Nanobody design against the KH-like domain of Der

The nanobody covers a mostly helical surface, with adjoining loops and a short stretch of strand, on the KH-like domain of the GTPase Der from Marinobacter nauticus. All structures and binding effects described here are predictions, and none has been measured.

Target sequence: SKWPTNRLTAILQDAVAQHQPPMVHGRRIKLRYAHQGGSNPPVVVVHGNQVDSLPGAYKRYLENTFRKVLKVVGAPIRFEFKSGE

Starting nanobody: QVQLQESGGGTVQPGGSLKLSCSAAPEDTYIMGLTGWFRQAPGQEREFVAGITRIFGTTYYADSVKGRFTISRDNAMNAVYLQMNSVKAEDTAVYYCAAKKNGYLPRGVEDFDYWGQGTQVTVSS

Backbone model:
């Protein structure tokens, strides 16, 4: 499976619109974009500021959203969350 | 750069209907997180009318148009529509299509990244 960065980023931003990330340490976590980092198994890499501070529940929300939209039922898909500009 | 183009403006009688369209140039269309409509009447500030998200299609409406206007999207055509029903004189304005890259709730017009040139809607008898 090959997913364009623009498609993965659109899914990410709709997920944010549906359910905003919580404030952590008084700061809003900014989720900037997503891209594919690998293909066997597929890896979705989420970039943002302070994403290492995302609660596990919110990370699972994002992962479930990607699995649903990409129609990857029962197939492995891995997620990485990277902080940085 | 994303290019937005509105169409469908014109003159309509009070109580009538009009459908506005907004299309995006093919470049970077996948990065639009929220697309919506704003309007500006002479002497007034640009105000939010309606918005829609790209993937889930979640809709947002200003109170002044709720129940009368419907925003929708056609992903195959890469287009967003504003169906204006039961129009009133106060709906007279230039209508702008706008899009933002992210899904964070906008605080105002300054949070939108791309704008069309506008299309005039005139409600008159």
């Amino acid at each position: 499976s090959k997913w364009p960065t623009n498609r993965l980023t659109a899914i990410l931003q709709d997920a944010v619109a549906q359910h905003q990330p919580p404030m952590v340490h008084g700061r809003r976590i900014k989720l900037r974009y997503a891209h594919q980092g690998g293909s066997n198994p597929p890896v979705v890499v989420v970039h943002g500021n302070q994403v290492d501070s995302l609660p596990g529940a919110y990370k699972r929300y994002l992962e479930n959203t990607f699995r649903k939209v990409l129609k990857v039922v029962g197939a492995p898909i891995r997620f990485e969350f990277k902080s940085g500009e | 750069q994303v290019q937005l183009q509105e169409s469908g403006g014109g003159t309509v009688q009070p109580g009538g209907s009009l459908k506005l369209s907004c299309s995006a140039a093919p470049e970077d269309t996948y990065i639009m997180g929220l697309t919506g409509w704003f309007r500006q009447a002479p002497g007034q500030e640009r105000e939010f009318v309606a918005g829609i998200t790209r993937i889930f299609g979640t809709t947002y409406y200003a109170d002044s148009v709720k129940g009368r206007f419907t925003i929708s999207r056609d992903n195959a055509m890469n287009a967003v529509y504003l169906q204006m029903n039961s129009v009133k004189a106060e709906d007279t304005a230039v209508y702008y299509c706008a899009a933002k890259k992210n899904g964070y709730l906008p605080r105002g017009v300054e949070d939108f990244d791309y704008w069309g040139q506008g299309t005039q809607v005139t409600v008159s008898s």

Numbering is sequential along each chain, with no antibody scheme applied. At the start, the binder's CDR1 loop touches target N6, CDR2 gathers around target D14, and CDR3 reaches from target Q13 to L31. Each step swaps residues in the baseline, the best design so far.

Step 1. T53H and I55N in CDR2, with Y104Q in CDR3, rank far worse. In the baseline, T53 hydrogen-bonds to target D14, I55 lies against target A10, I11, D14 and V69, and Y104 rests on target V16, P21 and R28. The variant has no reliable pose. Replacing two hydrophobic surfaces with polar amides may be costly, but the three effects cannot be separated.

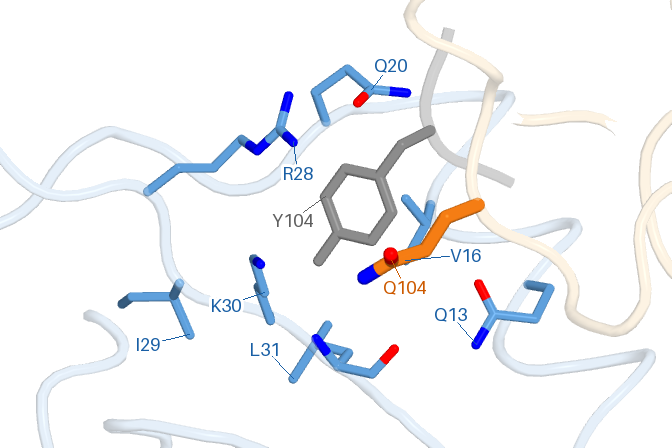
Y104Q overlaid on the baseline pose, with the old side chain gray, the new one orange and target residues, including V16, R28 and L31, blue. These views use one predicted model apiece and draw its polar contacts as dashes; some don't hold up in repeat predictions, and the text doesn't count them.

Step 2. I55M in CDR2 ranks about the same, so isoleucine stays. Methionine keeps the packing with target A10, I11 and D14 and the backbone hydrogen bond to D14. It loses target V69, while binder F56 picks up target A15. This largely nonpolar patch seems to accept either aliphatic shape.

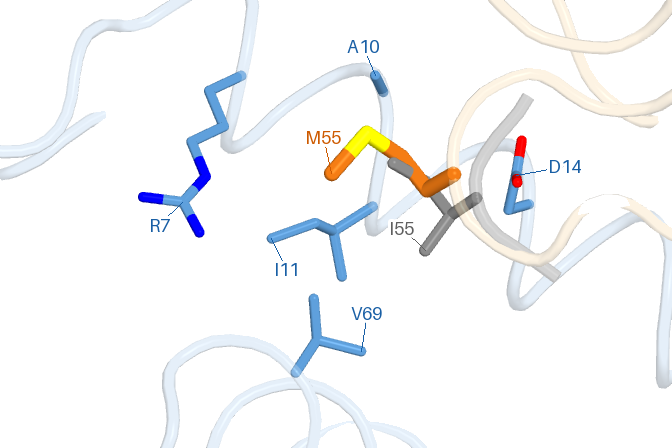
I55M beside target A10, I11, D14 and V69.

Step 3. With Y30H, I55M and Y104H, one in each CDR, the nanobody is far less likely to bind, by the model. The baseline's Y30 touches target N6, and its Y104 hydrogen-bonds to the backbone of target I29 and L31. No dependable pose remains. Since I55M alone is neutral, suspicion falls on the shorter, more polar histidines.

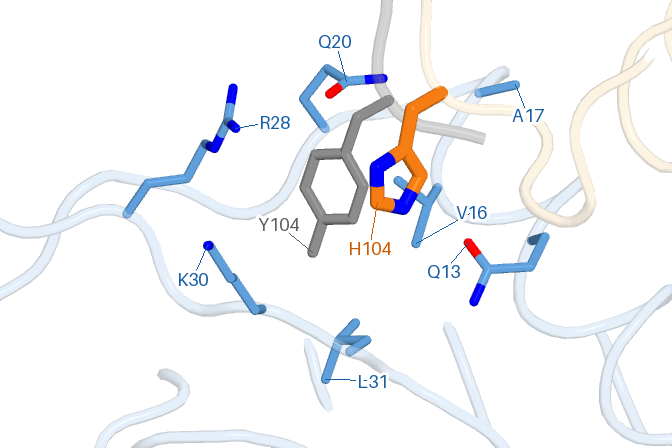
Y104H overlaid on the baseline pose near target V16, R28 and L31.

Step 4. L105I in CDR3 ranks far worse. Leucine rests against Q20 in a target loop, whereas the isoleucine variant cannot be placed with confidence. The two are equally large and similarly hydrophobic, so branching next to the backbone may be the problem.

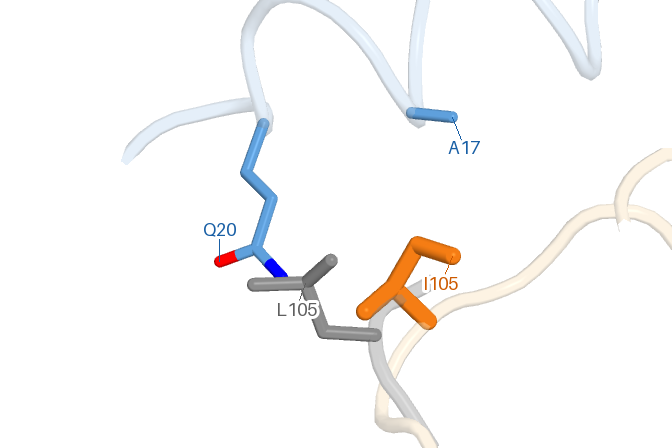
L105I beside target A17 and Q20.

Step 5. M32I and G33I in CDR1, with F56L in CDR2, rank better and become the baseline. Binder position 32 makes no steady contact before or after. G33 only grazes target Q13 and D14, while I33 supplies a side chain that packs against target A10 and Q13. L56 keeps phenylalanine's contacts with target D14, Q18 and T65 but loses V69. Binder Y30 also gains target R7 and A10, and binder Y60 hydrogen-bonds to the backbone of target A17. Fuller coverage of the helix may explain the gain, though no single swap can be credited.

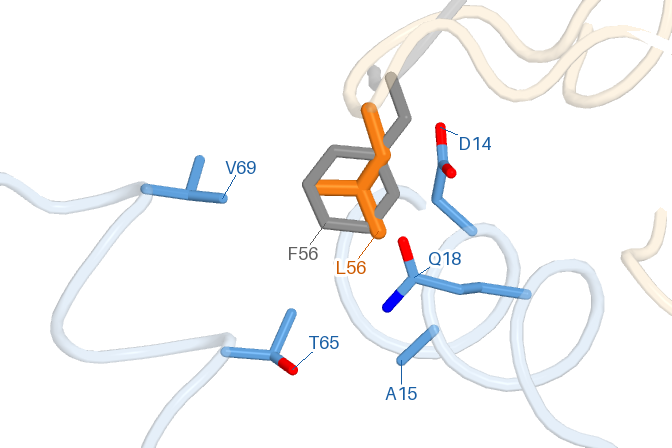
F56L beside target D14, Q18, T65 and V69.

Step 6. Combining I55L and L56Y in CDR2 with Y104F in CDR3 makes binding far less likely, by the model. The baseline's I55 and L56 both pack around target D14, but the variant's placement is uncertain. Phenylalanine lacks the hydroxyl that presumably links Y104 to the backbone of target I29 and L31, although either CDR2 swap could also be responsible.

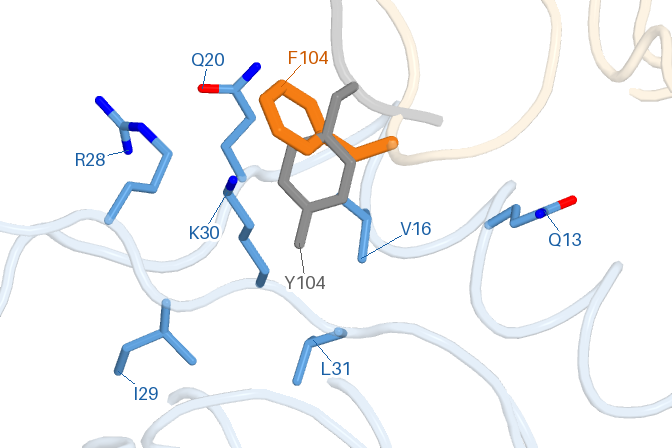
Y104F beside target V16, R28, I29 and L31.

Step 7. R54Y and T58S in CDR2, with L105W in CDR3, rank far worse. Beforehand, R54 bonds through its backbone to target D14, T58 brushes target Q18, and L105 meets target Q20. Afterward there is no trustworthy pose. Tryptophan may be too bulky here, but its effect is not isolated.

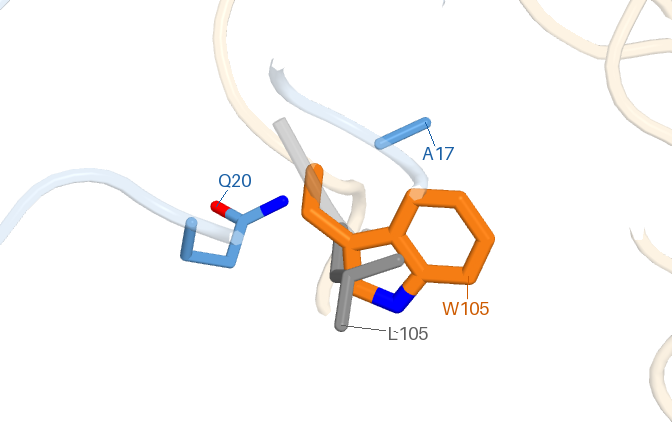
L105W overlaid on the baseline pose near target A17 and Q20.

Step 8. L105I, now made on the step 5 baseline, again ranks far worse. Leucine's contact with target Q20 gives way to an unresolved complex. The same result in two backgrounds strengthens the inference that shape matters at this CDR3 position.

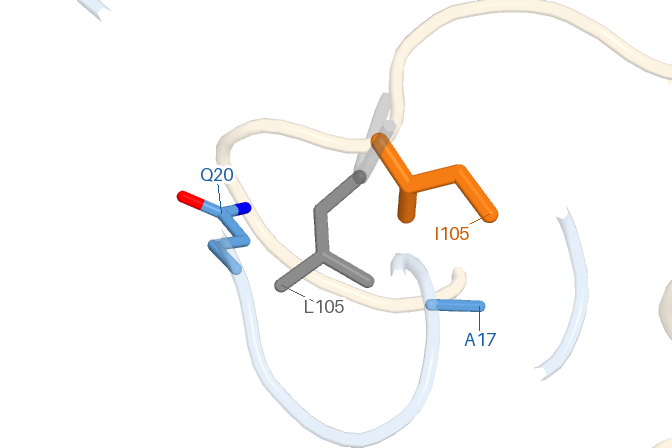
L105I with target A17 and Q20.

Step 9. L56K in CDR2 is far less likely to bind, by the model. Leucine sits among target D14, Q18 and T65, and lysine yields no settled pose. The nearby acidic D14 might seem to invite a positive charge, but the site appears to favor nonpolar packing.

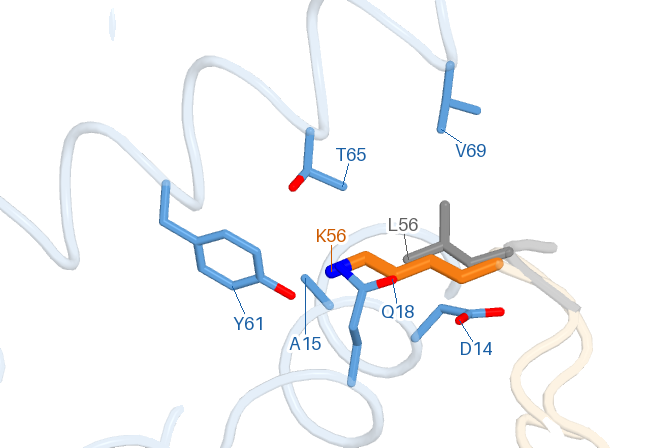
L56K overlaid on the baseline pose near target D14, Q18 and T65.

Step 10. Y104V in CDR3 ranks far worse. In this baseline, tyrosine packs against target V16, P21, R28 and K30 while bonding to the backbone of target I29 and L31. Valine, which has neither ring nor hydroxyl, leaves no reliable pose. This single swap points to tyrosine's importance without revealing which feature matters more.

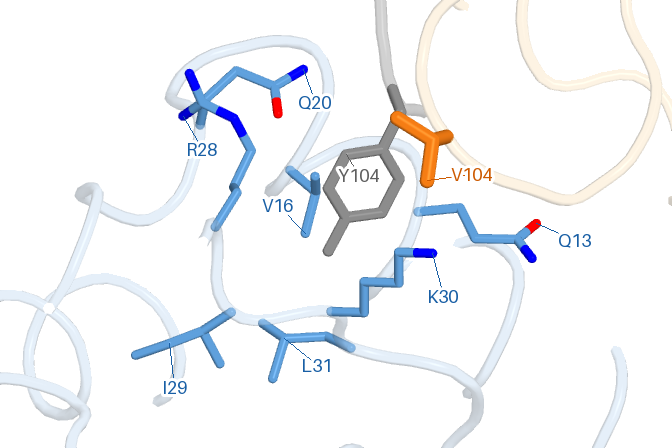
Y104V beside target V16, R28, K30 and L31.

Step 11. Y30W in CDR1 leaves the ranking essentially unchanged and is not kept. Both rings lie against target N6, R7 and A10. There seems to be room for a larger aromatic, but it finds no new partner.

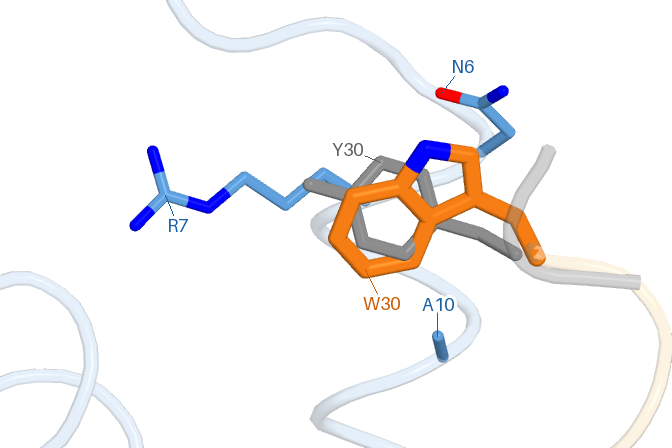
Y30W beside target N6, R7 and A10.

Step 12. With L56V in CDR2, the design ranks far worse. Leucine spans target D14, Q18 and T65, while valine gives no convincing placement. Hydrophobicity alone appears insufficient, perhaps because valine is shorter and branches closer to the backbone.

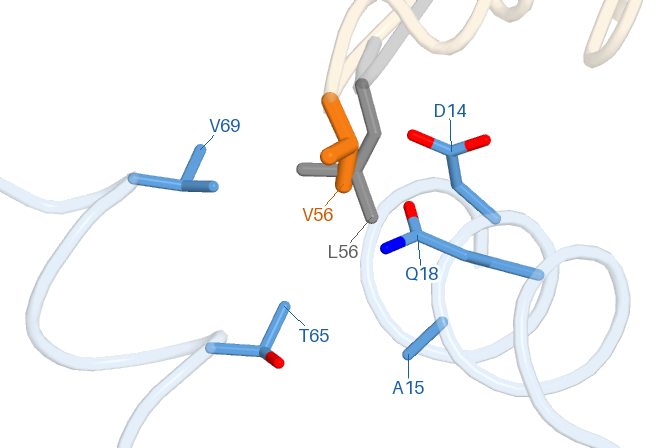
L56V beside target D14, Q18 and T65.

Step 13. L56S makes the nanobody far less likely to bind, by the model. Small, polar serine offers little to replace leucine's packing against the target helices, and the pose becomes uncertain. The backbone bond to target D14 remains chemically possible, which suggests that it needs support from the side chain.

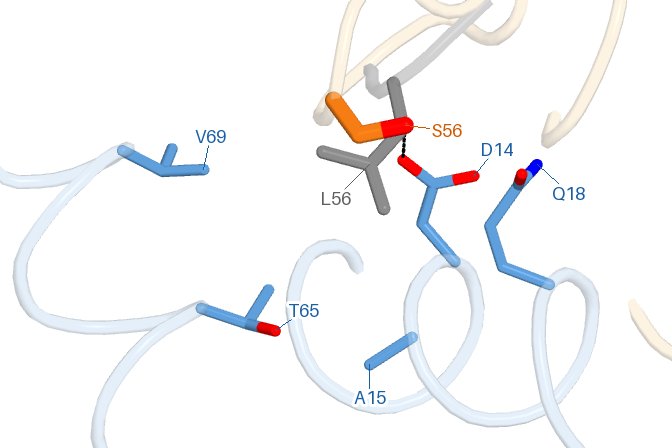
L56S beside target D14, Q18 and T65.

Step 14. I55Y in CDR2 ranks worse. Tyrosine retains isoleucine's contacts with target A10, I11, D14 and V69, so these do not explain the drop. Elsewhere, binder T58 gains a hydrogen bond to target Q18, but binder Y30 loses target A10, and binder G103 and L105 lose their contacts with target Q20. The larger ring may disturb how the other loops sit.

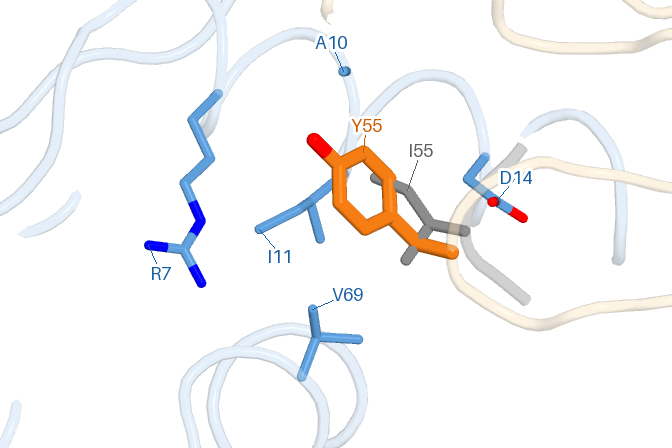
I55Y beside target A10, I11, D14 and V69.

Step 15. L56E in CDR2 ranks far worse. It puts a negative charge where leucine touches the target's acidic D14, and no dependable pose results. Repulsion may contribute, but lysine and serine also fare badly, making lost nonpolar packing the broader explanation.

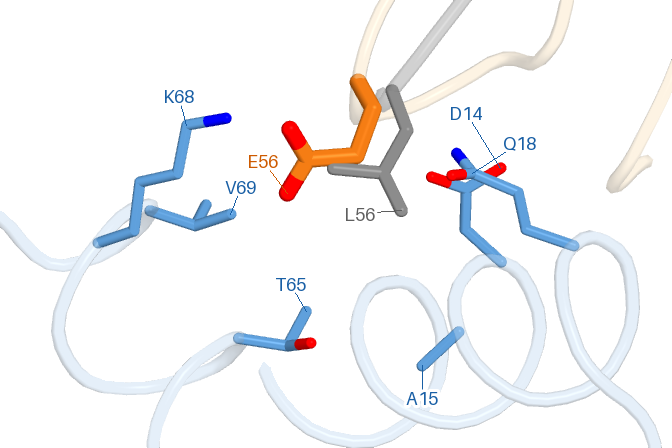
L56E beside target D14, Q18, T65 and K68.

Step 16. Together, I33H, L56F and E110G, one in each CDR, make binding less likely, by the model. H33 adds target T9 to isoleucine's contacts with A10 and Q13, and F56 regains target V69. Binder position 110 has no steady contact either way. Meanwhile, binder Y30 loses target R7 and A10, and binder I55 loses target V69. These losses may outweigh the gains, though the swap responsible is unknown.

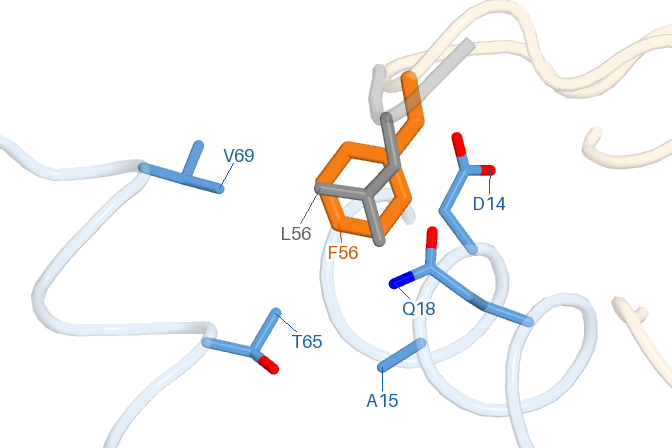
L56F beside target D14, Q18, T65 and V69.

Step 17. R107Y in CDR3 ranks far better and becomes the baseline. Arginine has no steady target contact, and tyrosine only skims target A17 and Q20, which hardly explains so large a gain. However, binder T58 now hydrogen-bonds to target Q18, and the backbone of binder L105 bonds to target Q20. Tyrosine may act indirectly by settling the loops against the target.

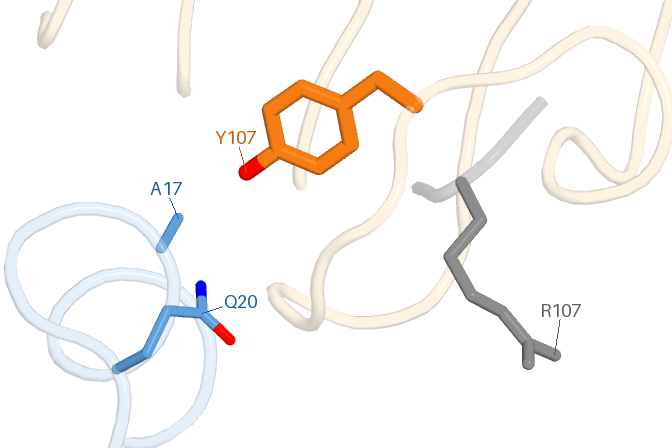
R107Y near target A17 and Q20, with the old binder overlaid on the new pose.

Step 18. The CDR3 swaps N102L, Y104R and Y107M rank far worse. Where N102 grazes target Q13, L102 packs against target N6, T9, A10 and Q13. Yet R104 trades tyrosine's whole network for a glancing contact with target Q13, and M107 has no steady partner. The pose shifts: binder L56 gains target A15, while CDR1 loses packing with target N6, A10 and Q13. Losing Y104 is a plausible main cause, given step 10.

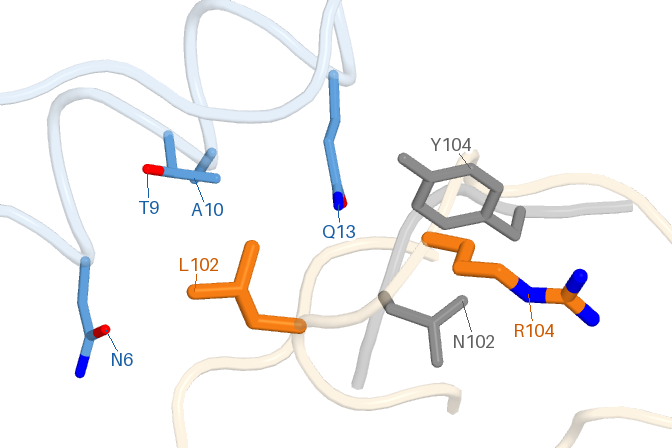
Y104R and N102L near target N6, T9, A10 and Q13, with the old binder overlaid on the new pose.

Step 19. A design with I33T, L56F and G103Y, one in each CDR, is far less likely to bind, by the model. The baseline's I33 and L56 pack on the target helices, and its G103 backbone bonds to target Q13 and Q20. The variant cannot be placed reliably. F56 is compatible with earlier poses, so crowding at 103 or reduced packing at 33 seems more likely to blame.

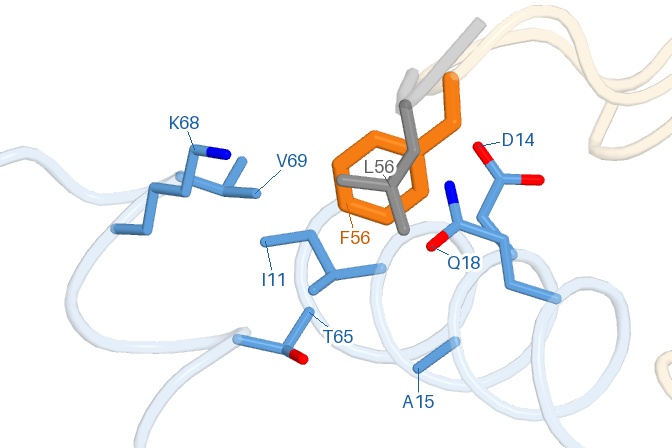
L56F among target I11, D14, Q18, T65 and V69.

The best design is the step 17 baseline, carrying M32I, G33I, F56L and R107Y. It ranks far better than the start, and its interface is predicted with confidence.

Final nanobody: QVQLQESGGGTVQPGGSLKLSCSAAPEDTYIIILTGWFRQAPGQEREFVAGITRILGTTYYADSVKGRFTISRDNAMNAVYLQMNSVKAEDTAVYYCAAKKNGYLPYGVEDFDYWGQGTQVTVSS

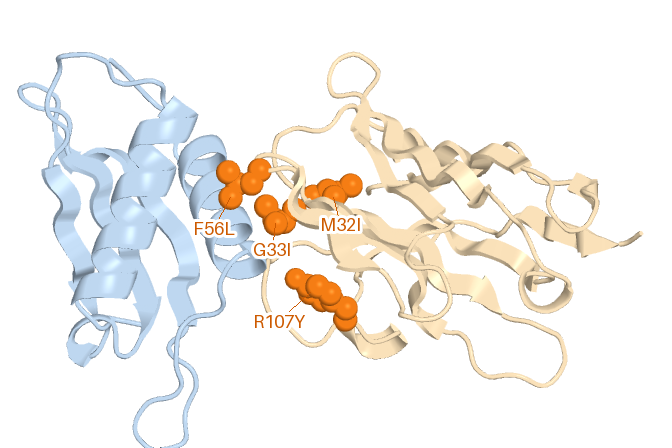
The final complex, with the target pale blue, the binder pale orange and side chains changed from the start as orange spheres.

The predictions favor a binder with two anchors. In CDR2, T53 and the backbone of residues 54 to 56 hydrogen-bond to target D14, supported by T58 at target Q18 and Y60 at target A17. Binder position 55 suits isoleucine or methionine better than tyrosine. Position 56 calls for a sizeable nonpolar side chain, leucine or possibly phenylalanine. In CDR3, Y104 combines ring packing with bonds to the backbone of target I29 and L31. Its neighbors G103 and L105 engage target Q20, and tyrosine is favored over arginine at binder position 107.

CDR1 extends the modelled interface along the helix, with tyrosine or tryptophan at 30 and isoleucine at 33, although the latter's benefit is seen only in combination. The predictions argue against charged or short side chains at binder position 56, isoleucine at 105, and every replacement tried for Y104, of which only valine is tested alone.